The target is a ribose-phosphate pyrophosphokinase-like domain-containing protein from Rickettsia.

Target sequence: MKIIAGSNNKLLATRLAITLNIKYIEPKITYFSDSEIKLEIQEPLHNEDIIIVQSTSKPVNDSLIELFLLIDTAKKAGANKIILVMPYFGYARQDKASNQAAIQHN

Starting nanobody, numbered sequentially along the chain: QVQLQESGGGLVQPGGSLRLSCAASGDISSFIAMGWYRQSPGKQRELVATIFTTGITMHVYSVKGRFTISRENAKNAWYLQMNSLKPEDTGVYYCHALYRSRLESWGQGTQVTVSS

The two are predicted to dock like this:
Amino acid sequence: MKIIAGSNNKLLATRLAITLNIKYIEPKITYFSDSEIKLEIQEPLHNEDIIIVQSTSKPVNDSLIELFLLIDTAKKAGANKIILVMPYFGYARQDKASNQAAIQHN
Amino acid sequence: QVQLQESGGGLVQPGGSLRLSCAASGDISSFIAMGWYRQSPGKQRELVATIFTTGITMHVYSVKGRFTISRENAKNAWYLQMNSLKPEDTGVYYCHALYRSRLESWGQGTQVTVSS
Repeated sequence: MKIIAGSNNKLLATRLAITLNIKYIEPKITYFSDSEIKLEIQEPLHNEDIIIVQSTSKPVNDSLIELFLLIDTAKKAGANKIILVMPYFGYARQDKASNQAAIQHN
Repeated sequence: QVQLQESGGGLVQPGGSLRLSCAASGDISSFIAMGWYRQSPGKQRELVATIFTTGITMHVYSVKGRFTISRENAKNAWYLQMNSLKPEDTGVYYCHALYRSRLESWGQGTQVTVSS
């Protein structure tokens, strides 16, 4: 099991990784001219369960795009189960993530 | 970009139900997320629910178990089923689409009033 996070969630994600004794993976996120976001996971995730830490903090649109890219890129890198942890849906986020988390198996 | 049109708003008593619909005109293949926002009087517009093109749904906690977002790709449409409505759900509801290019489309808004 490993953890990845969006741009504004690294502190929480690294603290959670320490608490759970699992590896935090730093995604490479690139903003092209203001129109496109590119996200890369620079290691294979084959058969790994992945925790994604992402909020819908402002700017909300960028947060949603990063979340989409984190999920899509983790799937393409071979992730087994994806678990969403959403800090600002936060307390609600724990219930929502556990009830609404997408588990995408390919 | 594409135009969004909401329908289904109205006046309803507490505990009642409404179903909001959003229809998109044109090609939606570049959307990454479709959703609903609301704006209560004197407040900022806030996210209510989102459905990603992957099929993943998200709802804010205040509507969990009462509201359900869904989509119908064949009709370029997504919906917000609102059950167990409360006075605090009163506001203007906007449908929203987010493009991969970071552009967005908004509807004009539909009023939802929950009142005795």

Every structure and binding effect here comes from computation, and none has been measured.

We begin with Leu98Glu, in the binder's CDR3, where the leucine rests against the target's Asn61, Leu64 and Ile65. So, this variant versus the starting design: it is predicted to bind far more weakly. No reliable pose emerges, probably because a negative charge sits badly beside two hydrophobic side chains and close to the target's Asp62. The starting sequence remains our working design.

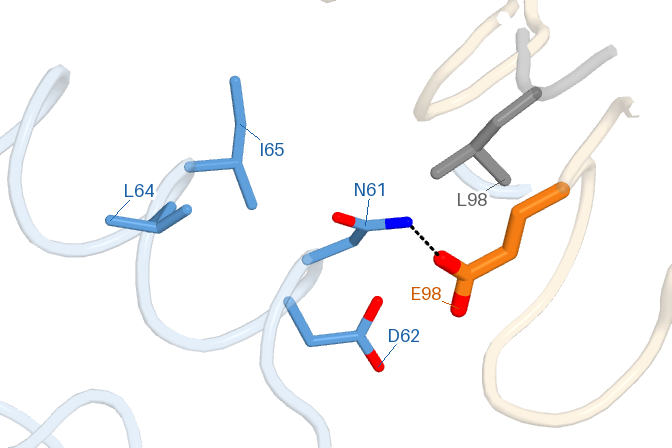
Leu98Glu near the target's Asn61, Asp62, Leu64 and Ile65, with the old side chain gray, the new one orange and the target's residues blue. In every panel, a dashed line is a polar contact in that particular model; a bond that most other predictions lack is treated as absent in the text.

Next comes Thr53Trp/Thr57Gln, in CDR2. These threonines only graze the target, at Phe68 and Gln100 respectively. The modelled complex holds together less tightly than the working design's. Trp53 reaches the target's Phe68 and Ile71, and Gln57 lies against its Arg93, with a hydrogen bond between their backbones. But the binder shifts: its Phe52 leaves Phe68, its Ile56 leaves Ile71, and its Gln44 loses a hydrogen bond to Lys58. The new contacts apparently cost more than they bring, and we keep both threonines.

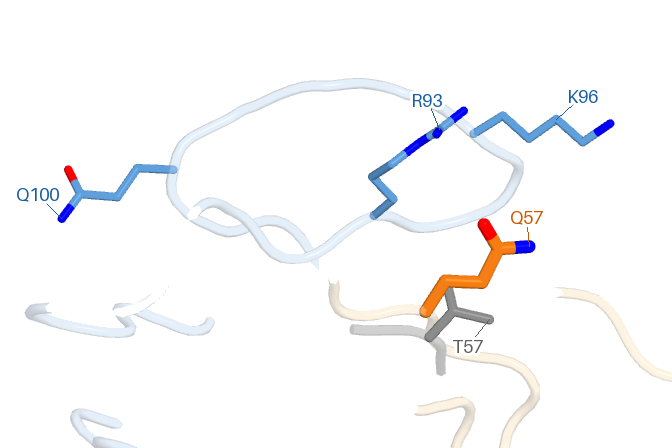
Thr57Gln with the target's Arg93, Lys96 and Gln100.

Now take Thr53Asn/Arg102Asp. Thr53 has only that glancing contact, while Arg102, in CDR3, lies along the target's Ser35, Ile37 and Ile65 and forms a salt bridge with Asp62. The variant's affinity is estimated to be far lower, with no dependable pose, so we drop it. Reversing the charge opposite Asp62 is the natural suspect, although the two replacements come together.

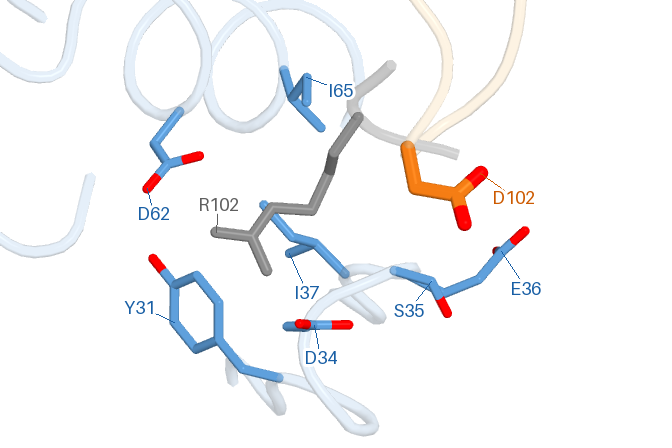
Arg102Asp laid onto the earlier pose, near the target's Ser35, Ile37, Asp62 and Ile65.

Ile56Ser changes a CDR2 residue that touches the target's Ile71 and Ala102. The predicted grip is much looser than before, and the binder finds no convincing position. A small, polar serine presumably cannot cover that hydrophobic surface. Isoleucine stays.

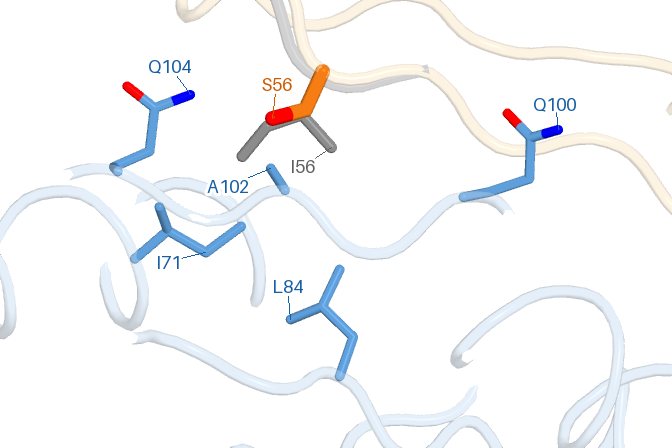
Ile56Ser laid onto the earlier pose, near the target's Ile71, Leu84 and Ala102.

In Ser101Asn/Arg102Leu, we exchange a CDR3 serine that brushes the target's Ser35, along with the arginine that pairs with Asp62. Set against the working design, this variant is predicted to bind about equally well. It docks differently, however, with Leu102 on the target's Leu12 and Leu16 and Asn101 just reaching Pro87. The tie therefore says little about whether leucine can do the arginine's job at the original site. We carry neither replacement forward.

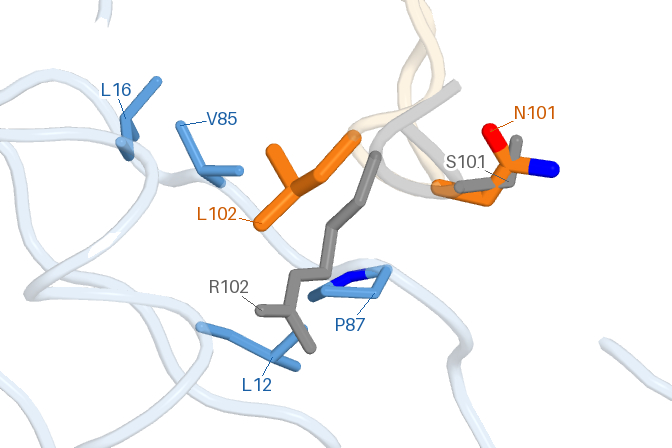
Ser101Asn/Arg102Leu near the target's Leu12, Leu16, Val85 and Pro87, with the old binder laid onto the new pose.

Consider Ile32Met/Arg102Lys. Ile32, in CDR1, sits against the target's Ile65 and Phe68, and Arg102 spans Ser35, Ile37, Ile65 and Asp62. The resulting complex is computed to be less tightly bound. Met32 keeps both contacts, and Lys102 keeps the salt bridge and Ile65, but not Ser35 or Ile37. The pose also moves, taking the binder's Met58 and Val60 off the target's Phe89. Arginine's broad, flat tip may offer something beyond charge, though the methionine could share the blame. The working design is unchanged.

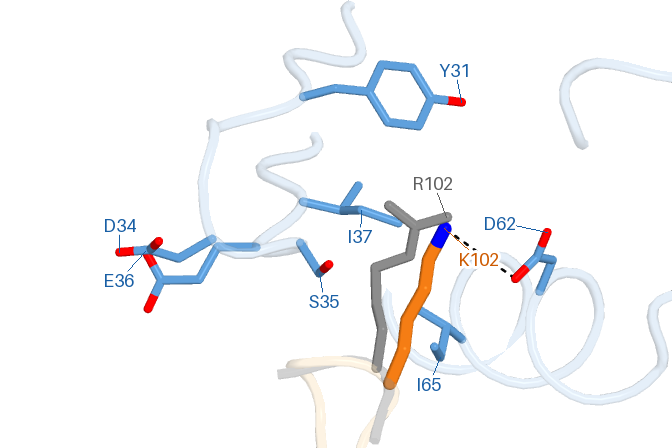
Arg102Lys with the target's Ser35, Ile37, Asp62 and Ile65.

Arg102Tyr alters that same salt-bridging arginine on its own. Affinity is estimated to be far below the working design's, and there is no trustworthy pose. Tyrosine offers bulk but no positive charge for the target's Asp62, and its rigid ring may fit poorly where a flexible chain lay. We keep the arginine.

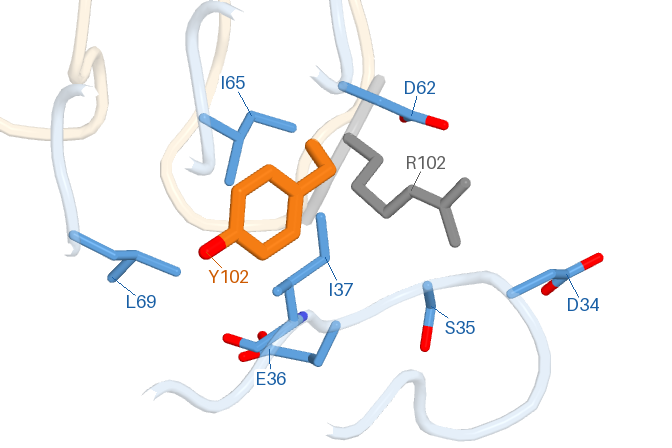
Arg102Tyr laid onto the earlier pose, near the target's Ser35, Ile37, Asp62 and Ile65.

With Leu98Asn we return to the leucine on the target's Asn61, Leu64 and Ile65. The modelled grip is about as tight as before. Asn98 gives up the two hydrophobic partners and hydrogen-bonds to Asn61, while the binder's Glu104 loses its own bond to that residue. The binder's His59 now touches Tyr91, and its Arg102 gains Tyr31 and a backbone hydrogen bond to Asn61. These trades seem to cancel, suggesting that glutamate's difficulty here is charge more than polarity. We stay with leucine.

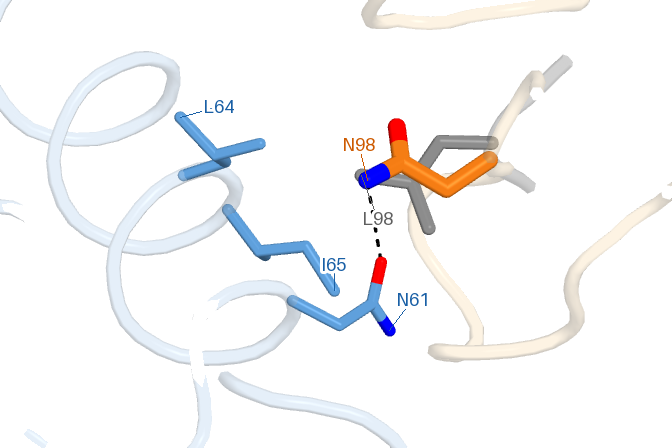
Leu98Asn with the target's Asn61, Leu64 and Ile65.

Back in CDR2 we have Phe52Tyr/Thr57Ser. Phe52 nestles among the target's Leu64, Leu67 and Phe68, whereas Thr57 hardly meets Gln100. Compared with the working design, the variant is expected to bind far more weakly, and it yields no credible pose. Burying a hydroxyl in that hydrophobic cluster is a plausible cause, but we cannot separate it from the serine's effect. Both are set aside.

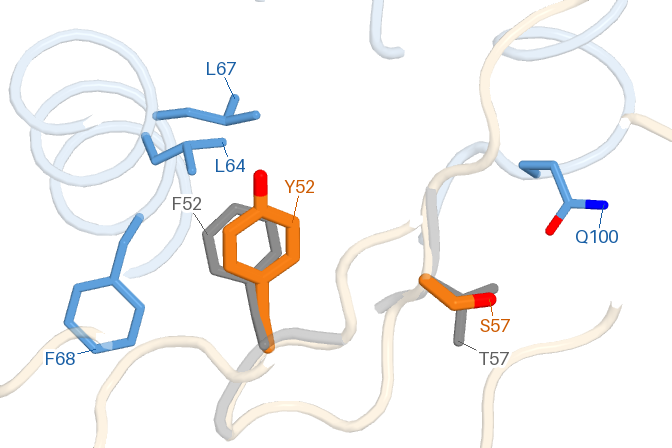
Phe52Tyr/Thr57Ser laid onto the earlier pose, near the target's Leu64, Leu67, Phe68 and Gln100.

Met58Glu, also in CDR2, replaces a side chain lying on the target's Leu67, Met86 and Phe89. The predicted complex is much less tightly bound, with no well-defined arrangement. A carboxylate would have to shed water to enter this oily patch, which probably explains the loss. We discard it.

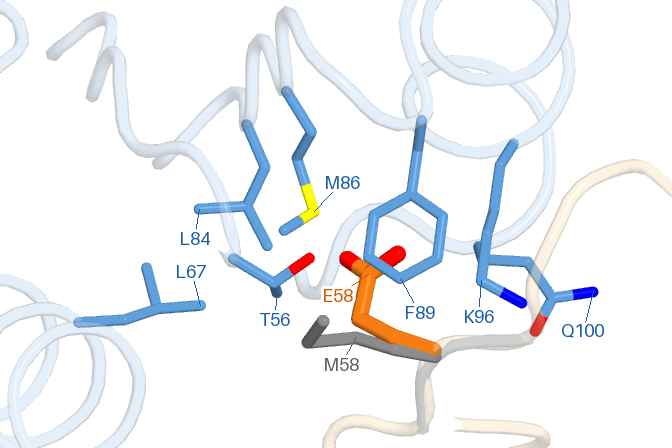
Met58Glu laid onto the earlier pose, near the target's Leu67, Met86 and Phe89.

Ile56Phe revisits the isoleucine that meets the target's Ile71 and Ala102. The estimated affinity is close to that of the working design. The ring keeps Ile71 and reaches the target's Leu84, Gln104 and His105, but the binder slides, and its Met58 and Val60 lose Phe89. Taken with the serine, this suggests that the position needs hydrophobic bulk, with no net reward for going larger. We retain isoleucine.

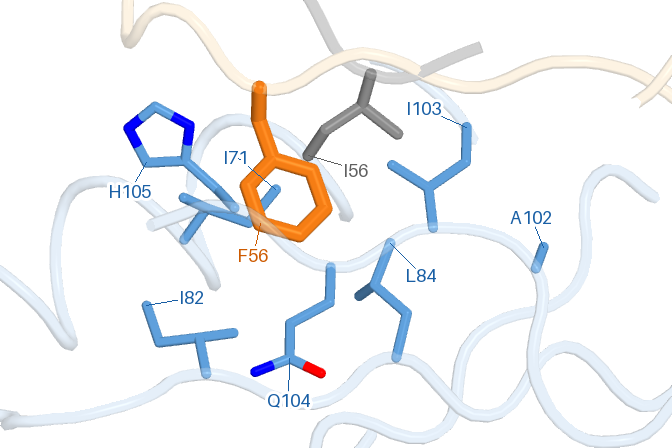
Ile56Phe with the target's Ile71, Leu84, Gln104 and His105.

Met58Asp/His96Asn changes the methionine on the target's Leu67, Met86 and Phe89, plus a CDR3 histidine that skims Asn61. The computed grip is far looser, and no pose can be assigned with confidence. The asparagine's share is unknown, but the result echoes glutamate and points again to an acid in a hydrophobic patch. Neither replacement is kept.

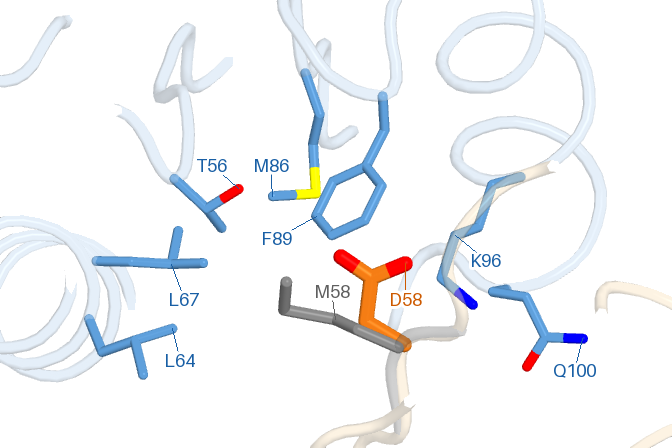
Met58Asp laid onto the earlier pose, near the target's Leu67, Met86 and Phe89.

Met58Ile/Ser101Thr changes that methionine again, together with the serine at the edge of the target's Ser35. So, this variant versus the working design: it is predicted to bind more tightly. Ile58 rests on the target's Met86, and Thr101 only grazes Glu36, so the contacts do not explain the gain. Isoleucine preserves the hydrophobic character and is less flexible than methionine, which may help, but neither replacement is tested alone. The pair enters the working design.

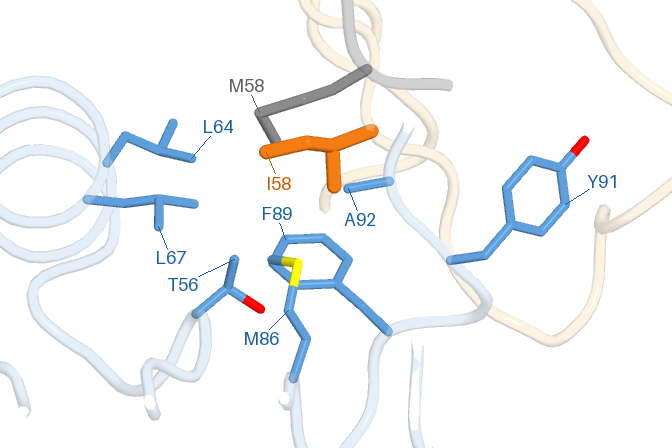
Met58Ile with the target's Leu67, Met86 and Phe89.

Glu104Ser shortens a CDR3 residue that hydrogen-bonds to the target's Asn61. The modelled complex is more tightly bound than the working design's. Serine keeps that bond, the binder's Arg100 gains contact with the target's Glu36, and Arg102 adds a backbone hydrogen bond to Asn61. A small, neutral partner may let the loop settle closer, while removing a negative charge from the neighborhood of Asp62. Ser104 joins the working design.

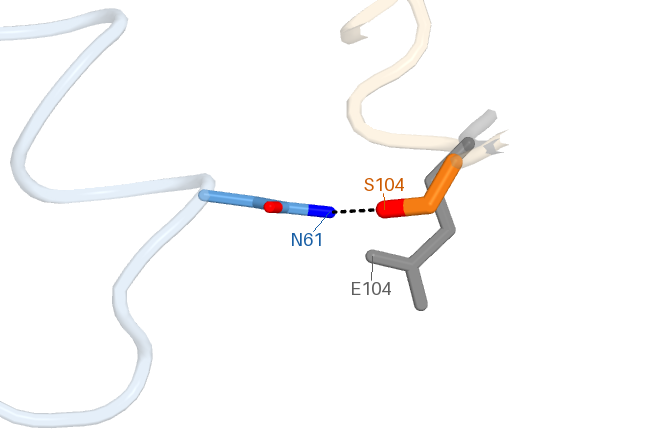
Glu104Ser with the target's Asn61.

Next door, Leu103Ser replaces a leucine that scarcely reaches the target's Asn61. Affinity is estimated to be about level with the working design's. The serine is just as peripheral, although the pose shifts and the binder's Tyr61 comes off the target's Tyr88. This side chain seems to contribute little, and we leave it as leucine.

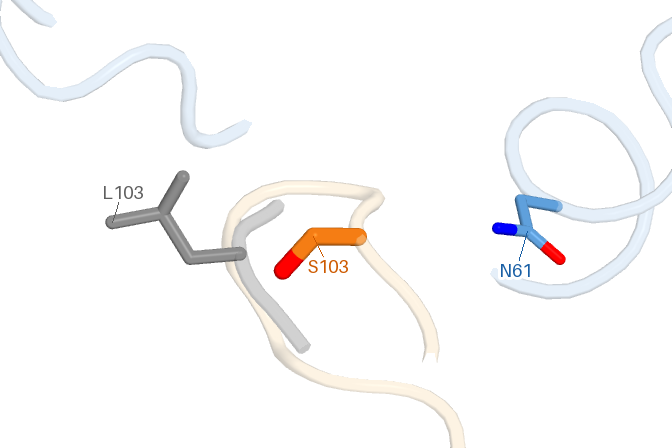
Leu103Ser with the target's Asn61.

Tyr99Gly removes a CDR3 ring that makes only marginal contact with the target's Ile65. The predicted grip is looser than before. Glycine is equally marginal, but the binder's Arg100 loses Glu36, and Arg102 loses its backbone bond to Asn61. The tyrosine may support the loop's shape, or glycine may make the loop too mobile. We keep Tyr99.

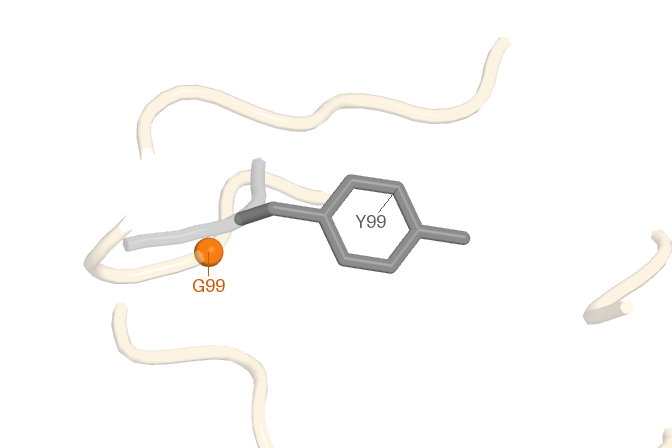
Tyr99Gly, with no target residue close enough to be drawn.

The best design overall is therefore Met58Ile/Ser101Thr/Glu104Ser. It is predicted to bind far more tightly than the starting nanobody, with moderate confidence in the modelled interface.

Final sequence: QVQLQESGGGLVQPGGSLRLSCAASGDISSFIAMGWYRQSPGKQRELVATIFTTGITIHVYSVKGRFTISRENAKNAWYLQMNSLKPEDTGVYYCHALYRTRLSSWGQGTQVTVSS

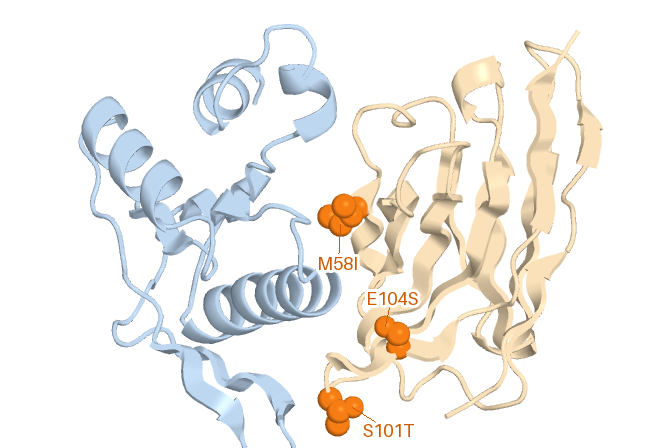
The whole final complex, with the target pale blue, the binder pale orange and the side chains that differ from the start as orange spheres.

So what does this target want? The predictions favor hydrophobic cover for its helical face at Leu64, Ile65, Leu67, Phe68 and Ile71, and for nearby Met86. The binder supplies this with Ile32, a phenylalanine at 52, a sizeable nonpolar residue at 56, isoleucine at 58 and leucine at 98, where neutral asparagine is also tolerated. Framework contacts, including Gln44 to the target's Lys58 and Tyr61 to its Tyr88, extend the interface.

In CDR3, they favor arginine at 102 to pair with the target's Asp62, a small neutral hydrogen-bonding residue at 104 for its Asn61, and tyrosine over glycine at 99. They argue against acids at binder positions 58, 98 and probably 102, against serine at 56 and tyrosine at 102, and, less certainly, against a hydroxyl on the ring at 52. Added bulk in CDR2 brings no predicted gain when its new contacts displace existing ones.